The starting design was an antibody Fv, a heavy and a light variable domain, set against an ArpU family transcriptional regulator. Every structure here is a prediction, and every verdict on binding was computed from the predicted interfaces; nothing was measured. Residues are numbered sequentially along each chain.

Target, ArpU family transcriptional regulator: MHVSLIQQRDSKISRTLRGVKKTNSEIGGLQMEQLAFFPEITNEEYKEIQREVAKALFNYRALKVRMINQEECAAENISSPFVEVRNTKKIKDIKYIQMKRALEHALDPEQREIIERKYLNNGLMSDKAVKAQMMMENNWFYTQKRHAIMALAEALLII

Starting design, heavy and light chains: VH: QVQLQQSGTELMRPGASVKISCKAFGYIFTYAFINWMKQRPGQGLDWIGYIFLDDGDTTNNRKFKGKATLTVDRSSSTAYMELSSLTSEDSAVYYCARDSGSNPYLAYWGQGTLVTVSA VL: DIVLTQSPTYLAVSLGQRATISCRASESVSRGSNTPLHWYQQKPGQPPKLLIYRASILASGIPARFSGSGSRTDFTLTINPVETDDVATYYCQQMFKVPYTFGSGTKLEIK

This is the structural model for those sequences.
């Protein structure tokens, strides 16, 4: 399950193979060999994915507080005590739910811990600080962080 | 796929320095490490250190502190290892190798660079 | 530093039989799902070639007659059946913590 995000992309490409009408698993062994060696994502693609996931995670910090405040207002049977400048409640509720679901179900515990420490607990923390707090070997840390970023990107339909 | 091409054989004198190159061809994923290994004739492998391609951060084996300096030139997709103050103990084949980026194992190896230090 | 001790140092096996190479680590190289113990084959004049990663996973393009097993401190590479192309030196390697270390090697020969 180790490079599953890259293999998910390859599997999706194999299943849909743009207009190719062959069977989906083995036809044209040459095609399957090429798909098995599908190149890793480009540096530019990964940087863009990382940026979008980071933006979503940063926004989630505010959405989490927003959800708590909405629940408090409902429990007190009142409307929000602050002026509403923009009516974006539905999309914000959906964003909160989708990110919460992704964090709970798309990541293993070590991956979730990396994401929480880096992006969610006290704002953006450096990779160096997160590695030190978790006492993780450098190479393993970056492998797990990449898997976490890609898993969140998939779960949030960013890719 | 990814290929690593190392610079050629180096014939050196004691006290000199040598800089070995490791050029990556094909797909270059910068969230990966270039590792360097030393192998004396007929002997096993010593890990010298690695460099993270994204930011150039290095970690060296204490055994090679002060001996090996690792750098990367991202514009040319080339990693370098400089060996200083050469002695006969530095005569070996030196390899660069890259992890897969997705798992920490050495998937791609350069062909090796023979360094010979003689008086 | 994690010391990897391979045994035997030299192994002679009849063609078609099973070869078993052991690698023992001086401390555990496993934590949770992370077991970065890898096996490489090296022929004279060539760089090492990855055979097995994370103790038991067969690398792409490697014949199924190669297999790996083990956990924590005790690991085994098995070649069954041994073929003439398998004459080489075999190394285990840990990437659990720096400095990364290699085993001392096992030279496989055909009887």

The heavy chain did most of the work. Its first CDR lay along the target's Glu40–Asn43 stretch and reached the helical residues Tyr46, Asn138, Asn139, Tyr142 and Arg146. Heavy Arg98 formed a salt bridge with target Glu40, while the backbones of heavy Gly101 and Ser102 hydrogen-bonded to target Arg146 and His147. The light chain added Asn34 against target Trp140 and Tyr100 against target Glu137.

The first design combined heavy Tyr27Val and heavy Phe33Val. Tyr27 had packed on target Glu40, Ile41 and Thr42, its side chain hydrogen-bonding to the backbone of Ile41 and Thr42; Phe33 had packed on target Asn138, Asn139 and Tyr142. The pair was predicted to destabilize the complex, and the starting design remained the current lead. Neither valine could be placed with confidence. Valine has no aromatic ring and no hydroxyl, which may be why it was a poor substitute.

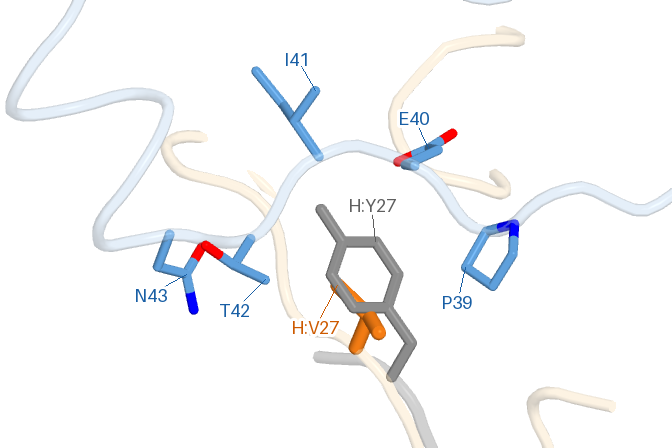
Heavy Tyr27Val laid onto the earlier design's pose, with the old side chain gray, the new one orange and target residues Pro39 to Asn43 blue. These views use one predicted model apiece and draw its polar contacts as dashes; the description keeps to bonds found in a majority of the models.

Next came heavy Tyr27Ser with heavy Ser100Gly. Tyr27 had the contacts just described, and Ser100 only grazed target Glu40. This design was expected to be a weaker binder than the current lead, which stood. Again the new residues had no reliable placement. Serine keeps a hydroxyl but is much smaller than tyrosine, so lost packing is a plausible cause.

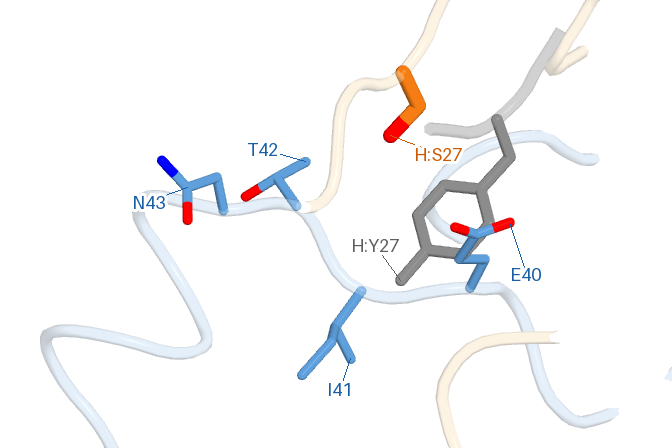
Heavy Tyr27Ser beside target residues Glu40, Ile41, Thr42 and Asn43.

Heavy Thr30Tyr was tried alone. Thr30 had packed on target Asn43 and hydrogen-bonded to it through both backbone and side chain. Predicted affinity was essentially unchanged, and the edit was not carried forward. Tyr30 kept the backbone hydrogen bond and the packing but not the side-chain hydrogen bond; its larger surface may have made up for that.

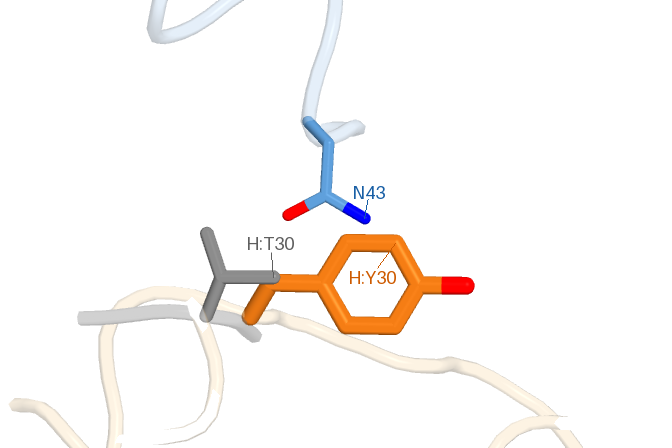
Heavy Thr30Tyr beside target Asn43.

Another design paired heavy Tyr31Phe, at a residue packed on target Tyr46, with light Asn34His, at one packed on target Trp140. It was predicted to bind about as well as the current lead, which was kept. Phe31 packed on target Tyr46 and Lys47, His34 stayed on Trp140, and heavy Tyr50 newly packed on target Asn138. Phe31 kept the aromatic ring, which probably matters more here than the hydroxyl.

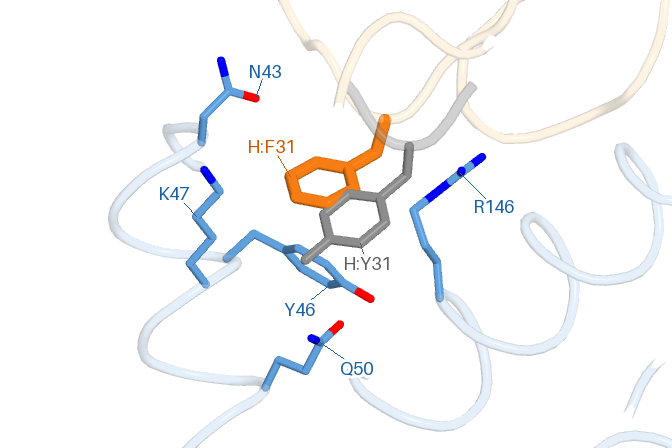
Heavy Tyr31Phe among target residues Asn43, Tyr46, Lys47, Gln50 and Arg146.

Light Pro36Leu was a single edit in the first light-chain CDR, where Pro36 had made no steady contact. It was predicted to stabilize the complex and became the current lead. Leu36 packed on target Trp140, a sensible match of nonpolar side chain and large aromatic. The pose also shifted, giving heavy Tyr50 a hydrogen bond to target Asn138 and light Arg31 packing on target Glu110.

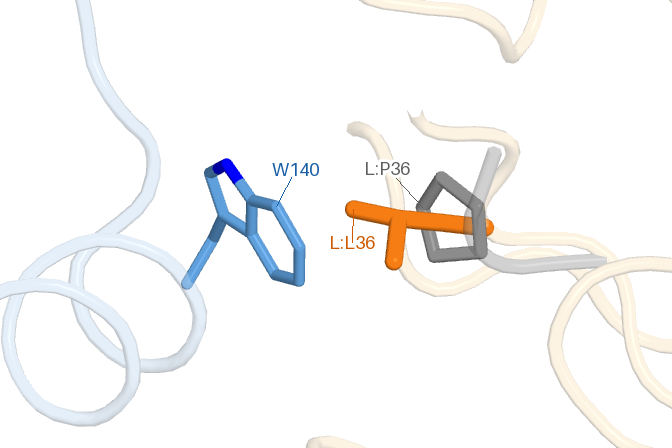
Light Pro36Leu beside target Trp140, with the old binder laid onto the new pose.

On that background, heavy Thr30Ile was joined to heavy Phe52Tyr. Thr30 still had its packing and its two kinds of hydrogen bond to target Asn43, and Phe52 packed on target Tyr142. The design was expected to be a stronger binder, and both edits were carried forward. Ile30 kept the packing and the backbone hydrogen bond, and Tyr52 stayed on Tyr142. Heavy Tyr31 gained packing on Asn43 and a backbone hydrogen bond to Arg146, while heavy Phe29 lost its packing on Tyr46. The resettled loop may explain the gain, but the two edits were never separated.

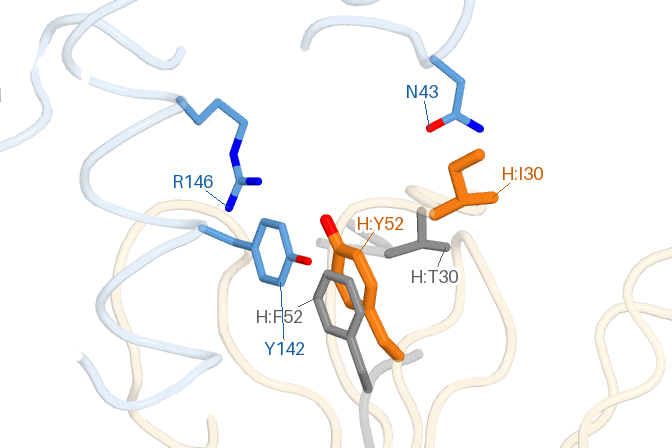
Heavy Thr30Ile and heavy Phe52Tyr beside target residues Asn43, Tyr142 and Arg146.

Three edits followed together: heavy Ser102Asp, light Ile57Phe and light Lys97Gln. Ser102 had packed on target Phe38 and made its backbone hydrogen bond to His147; Ile57 and Lys97 had only brushed target Gln34 and Glu137. Predicted affinity was far lower, so the current lead was unchanged. None of the new residues could be placed confidently, so the contacts give no explanation. Losing lysine's positive charge near Glu137 is one possible cost.

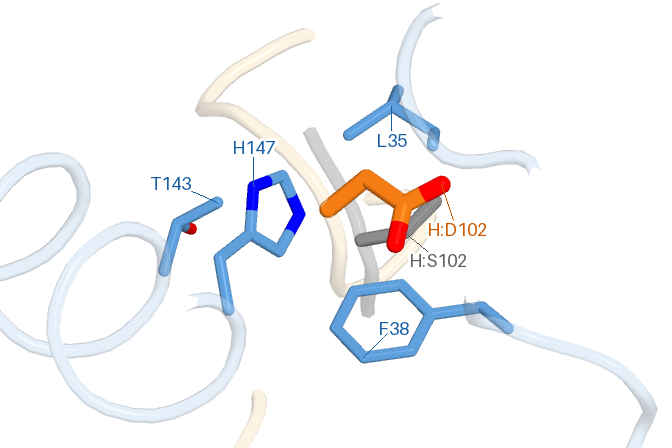
Heavy Ser102Asp laid onto the earlier design's pose, with target residues Leu35, Phe38, Thr143 and His147.

A further triple joined heavy Gly101Trp, light Asn34Tyr and light Ser60Tyr. Gly101 had given a backbone hydrogen bond to target Arg146, Asn34 had packed on target Trp140, and Ser60 had touched nothing steadily. The combination was predicted to destabilize the complex severely and was dropped. Its new contacts could not be read reliably. Tryptophan in place of glycine adds great bulk at a close-fitting position, a likely problem, though not an isolated one.

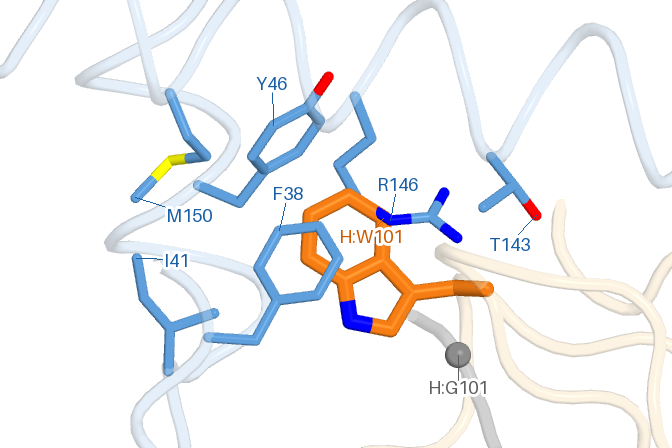
Heavy Gly101Trp laid onto the earlier design's pose, with target residues Phe38, Ile41, Tyr46, Thr143, Arg146 and Met150.

Heavy Asn103Asp, heavy Tyr105Ala and light Gly32Tyr were then combined. Asn103 had skimmed target Thr143; the other two had no steady contact. This design was expected to be a stronger binder, and all three edits entered the current lead. Tyr32 packed on target Pro109 and Glu110, Asp103 grazed Trp140 and Thr143, and Ala105 still touched nothing. Heavy Tyr50 lost its hydrogen bond to Asn138. The aromatic surface at light 32 is the clearest candidate for the gain, though unproven.

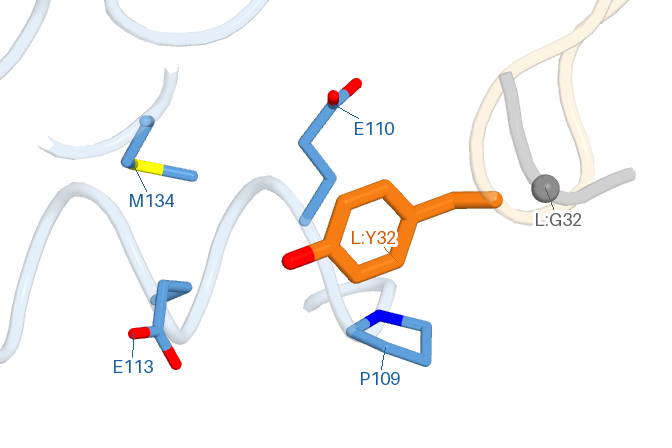
Light Gly32Tyr beside target residues Pro109, Glu110, Glu113 and Met134.

Next, heavy Ser102Leu was tried with light Tyr32Gly and light Lys97Gln. Ser102 now packed on target Phe37, with a side-chain hydrogen bond to the backbone of Phe38 and its own backbone bonded to His147; Tyr32 packed on Pro109 and Glu110, and Lys97 brushed Glu137. Predicted affinity was much lower, and the current lead held. Leu102 packed on Leu35 and Phe38 and kept the His147 bond, Gln97 still brushed Glu137, but Gly32 touched nothing. Losing the aromatic at light 32 probably contributed.

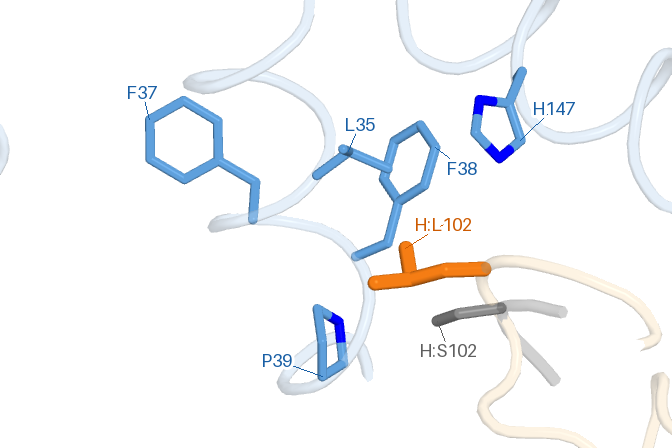
Heavy Ser102Leu among target residues Leu35, Phe37, Phe38, Pro39 and His147.

Heavy Tyr27Met, heavy Phe29Met and heavy Asp99Tyr came as a set. Tyr27 had packed on target Glu40 and Ile41 and hydrogen-bonded to the backbone of Ile41, Phe29 had packed on Arg146, and Asp99 had lightly touched Asn139. The set was expected to be a far weaker binder and was not adopted. Both methionines lost steady contact, Tyr99 only skimmed Asn139 and Thr143, and the backbone hydrogen bonds from heavy Ile28 and Ile30 to Asn43 disappeared. Methionine lacks the aromatic ring that both replaced residues had, a likely factor.

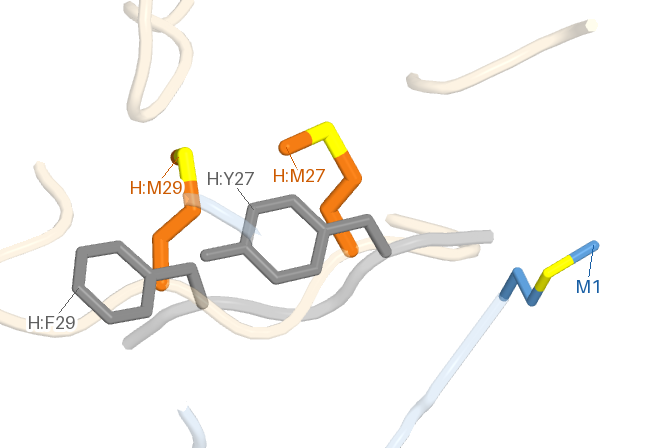
Heavy Tyr27Met and heavy Phe29Met near target Met1, with the old binder laid onto the new pose.

Light Arg31Tyr was tested alone. Arg31 had formed a salt bridge with target Glu110, packed on Glu110 and Trp140, and hydrogen-bonded through its side chain to the backbone of Met134 and Met135. The edit was predicted to destabilize the complex, leaving the current lead in place. Tyr31 packed on Met136 and Trp140 and hydrogen-bonded to the backbone of Glu137, but an uncharged tyrosine cannot replace the salt bridge, the probable reason for the loss.

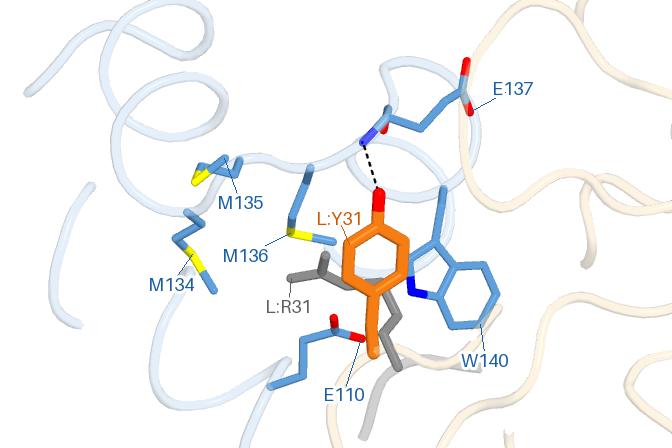
Light Arg31Tyr among target residues Glu110, Met134, Met135, Met136, Glu137 and Trp140.

Heavy Ile28Thr, heavy Tyr31Lys and light Tyr100Thr were made together. Ile28 had supplied a backbone hydrogen bond to target Asn43; Tyr31 had packed on Asn43, Tyr46 and Arg146, with a backbone hydrogen bond to Arg146; Tyr100 had packed on and hydrogen-bonded to Glu137. Predicted affinity was far lower, and none of the edits was kept. Thr28 and Thr100 made no steady contact, while Lys31 still packed on Tyr46 and Arg146. Placing lysine beside arginine brings like charges together, a possible penalty among several changes.

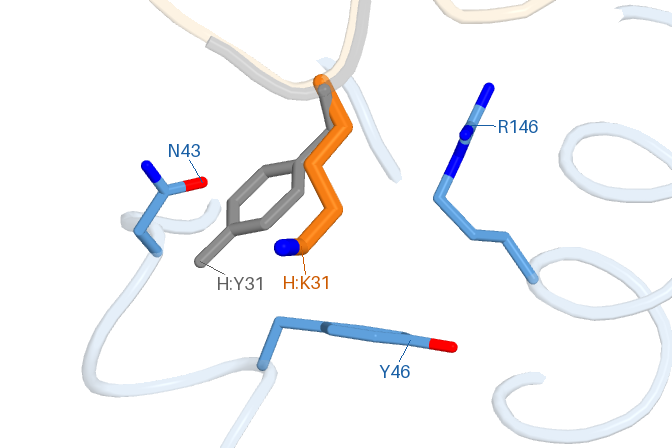
Heavy Tyr31Lys beside target residues Asn43, Tyr46 and Arg146, with the old binder laid onto the new pose.

Another triple held heavy Asp57Glu, heavy Ser102Asn and light Tyr32Gly. Asp57 had barely met target Asn138, while Ser102 and Tyr32 had the contacts already described in the current lead. The design was expected to be a weaker binder and was set aside. Glu57 and Gly32 had no steady contact; Asn102 packed on Ala36, Phe38 and Pro39 and kept the backbone bond to His147. The lost packing at light 32 is again a reasonable suspect.

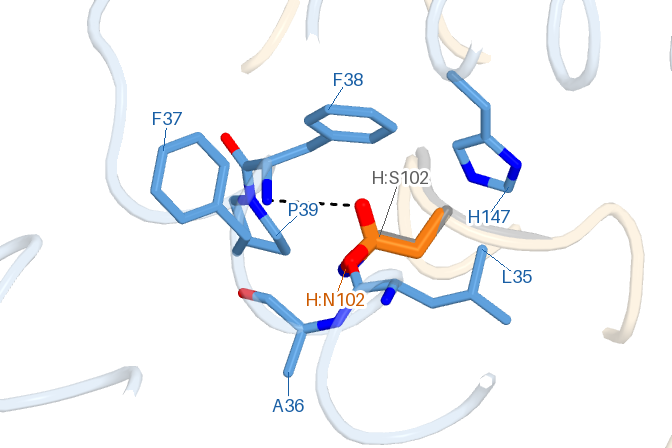
Heavy Ser102Asn among target residues Leu35 to Pro39 and His147, with the old binder laid onto the new pose.

Heavy Ser102Asp returned, now with light Met95Ser, at a residue that had just touched target Glu137. Predicted affinity was about level with that of the current lead, which was retained. Asp102 kept only its backbone bond to His147, and Ser95 still just touched Glu137. Heavy Asp99 gained a hydrogen bond to Asn139, while light Val98 lost its packing on Glu137. The surviving backbone bond may be what counts most at heavy 102.

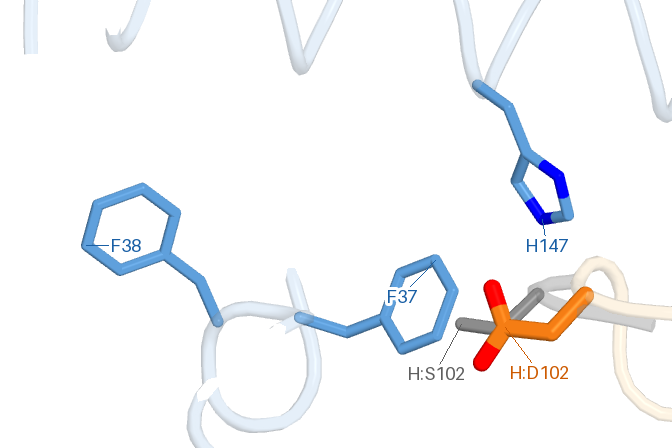
Heavy Ser102Asp beside target residues Phe37, Phe38 and His147.

The overall best was therefore the design carrying light Pro36Leu, heavy Thr30Ile, heavy Phe52Tyr, heavy Asn103Asp, heavy Tyr105Ala and light Gly32Tyr. It was predicted to bind far more strongly than the starting design.

Final design, heavy and light chains: VH: QVQLQQSGTELMRPGASVKISCKAFGYIFIYAFINWMKQRPGQGLDWIGYIYLDDGDTTNNRKFKGKATLTVDRSSSTAYMELSSLTSEDSAVYYCARDSGSDPALAYWGQGTLVTVSA VL: DIVLTQSPTYLAVSLGQRATISCRASESVSRYSNTLLHWYQQKPGQPPKLLIYRASILASGIPARFSGSGSRTDFTLTINPVETDDVATYYCQQMFKVPYTFGSGTKLEIK

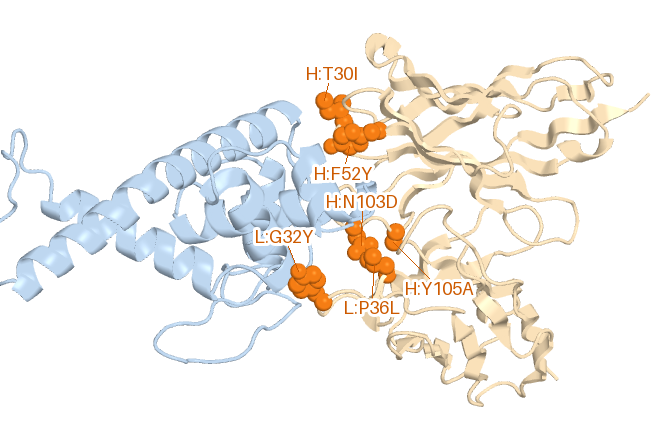
The whole final complex, target pale blue and binder pale orange, with the side chains that differ from the start as orange spheres.

Taken together, the predictions favored a heavy chain with tyrosine at 27 against target Glu40 and Ile41, and aromatics at 31, 33 and 52 facing the target's helices. Valine, serine and methionine at heavy 27 all appeared in weaker designs, though always with other edits. Heavy 30 tolerated tyrosine and did well as isoleucine alongside Tyr52, so packing on Asn43 seemed to matter more than threonine's side-chain hydrogen bond. Heavy 101 and 102 mainly offered their backbones to Arg146 and His147; glycine at 101 looks safest, while the side chain at 102 remains an open question.

On the light chain, the best-supported lessons come from single edits: a nonpolar leucine at 36 for Trp140, and a positively charged arginine at 31 for Glu110. Tyrosine at 32, over Pro109 and Glu110, was favored in combination, and both designs that returned it to glycine were predicted to be weaker. Tyr100 is worth keeping for Glu137. What the predictions advise against is shrinking the contacting aromatics, giving up the charge at light 31, or forcing bulk into heavy 101.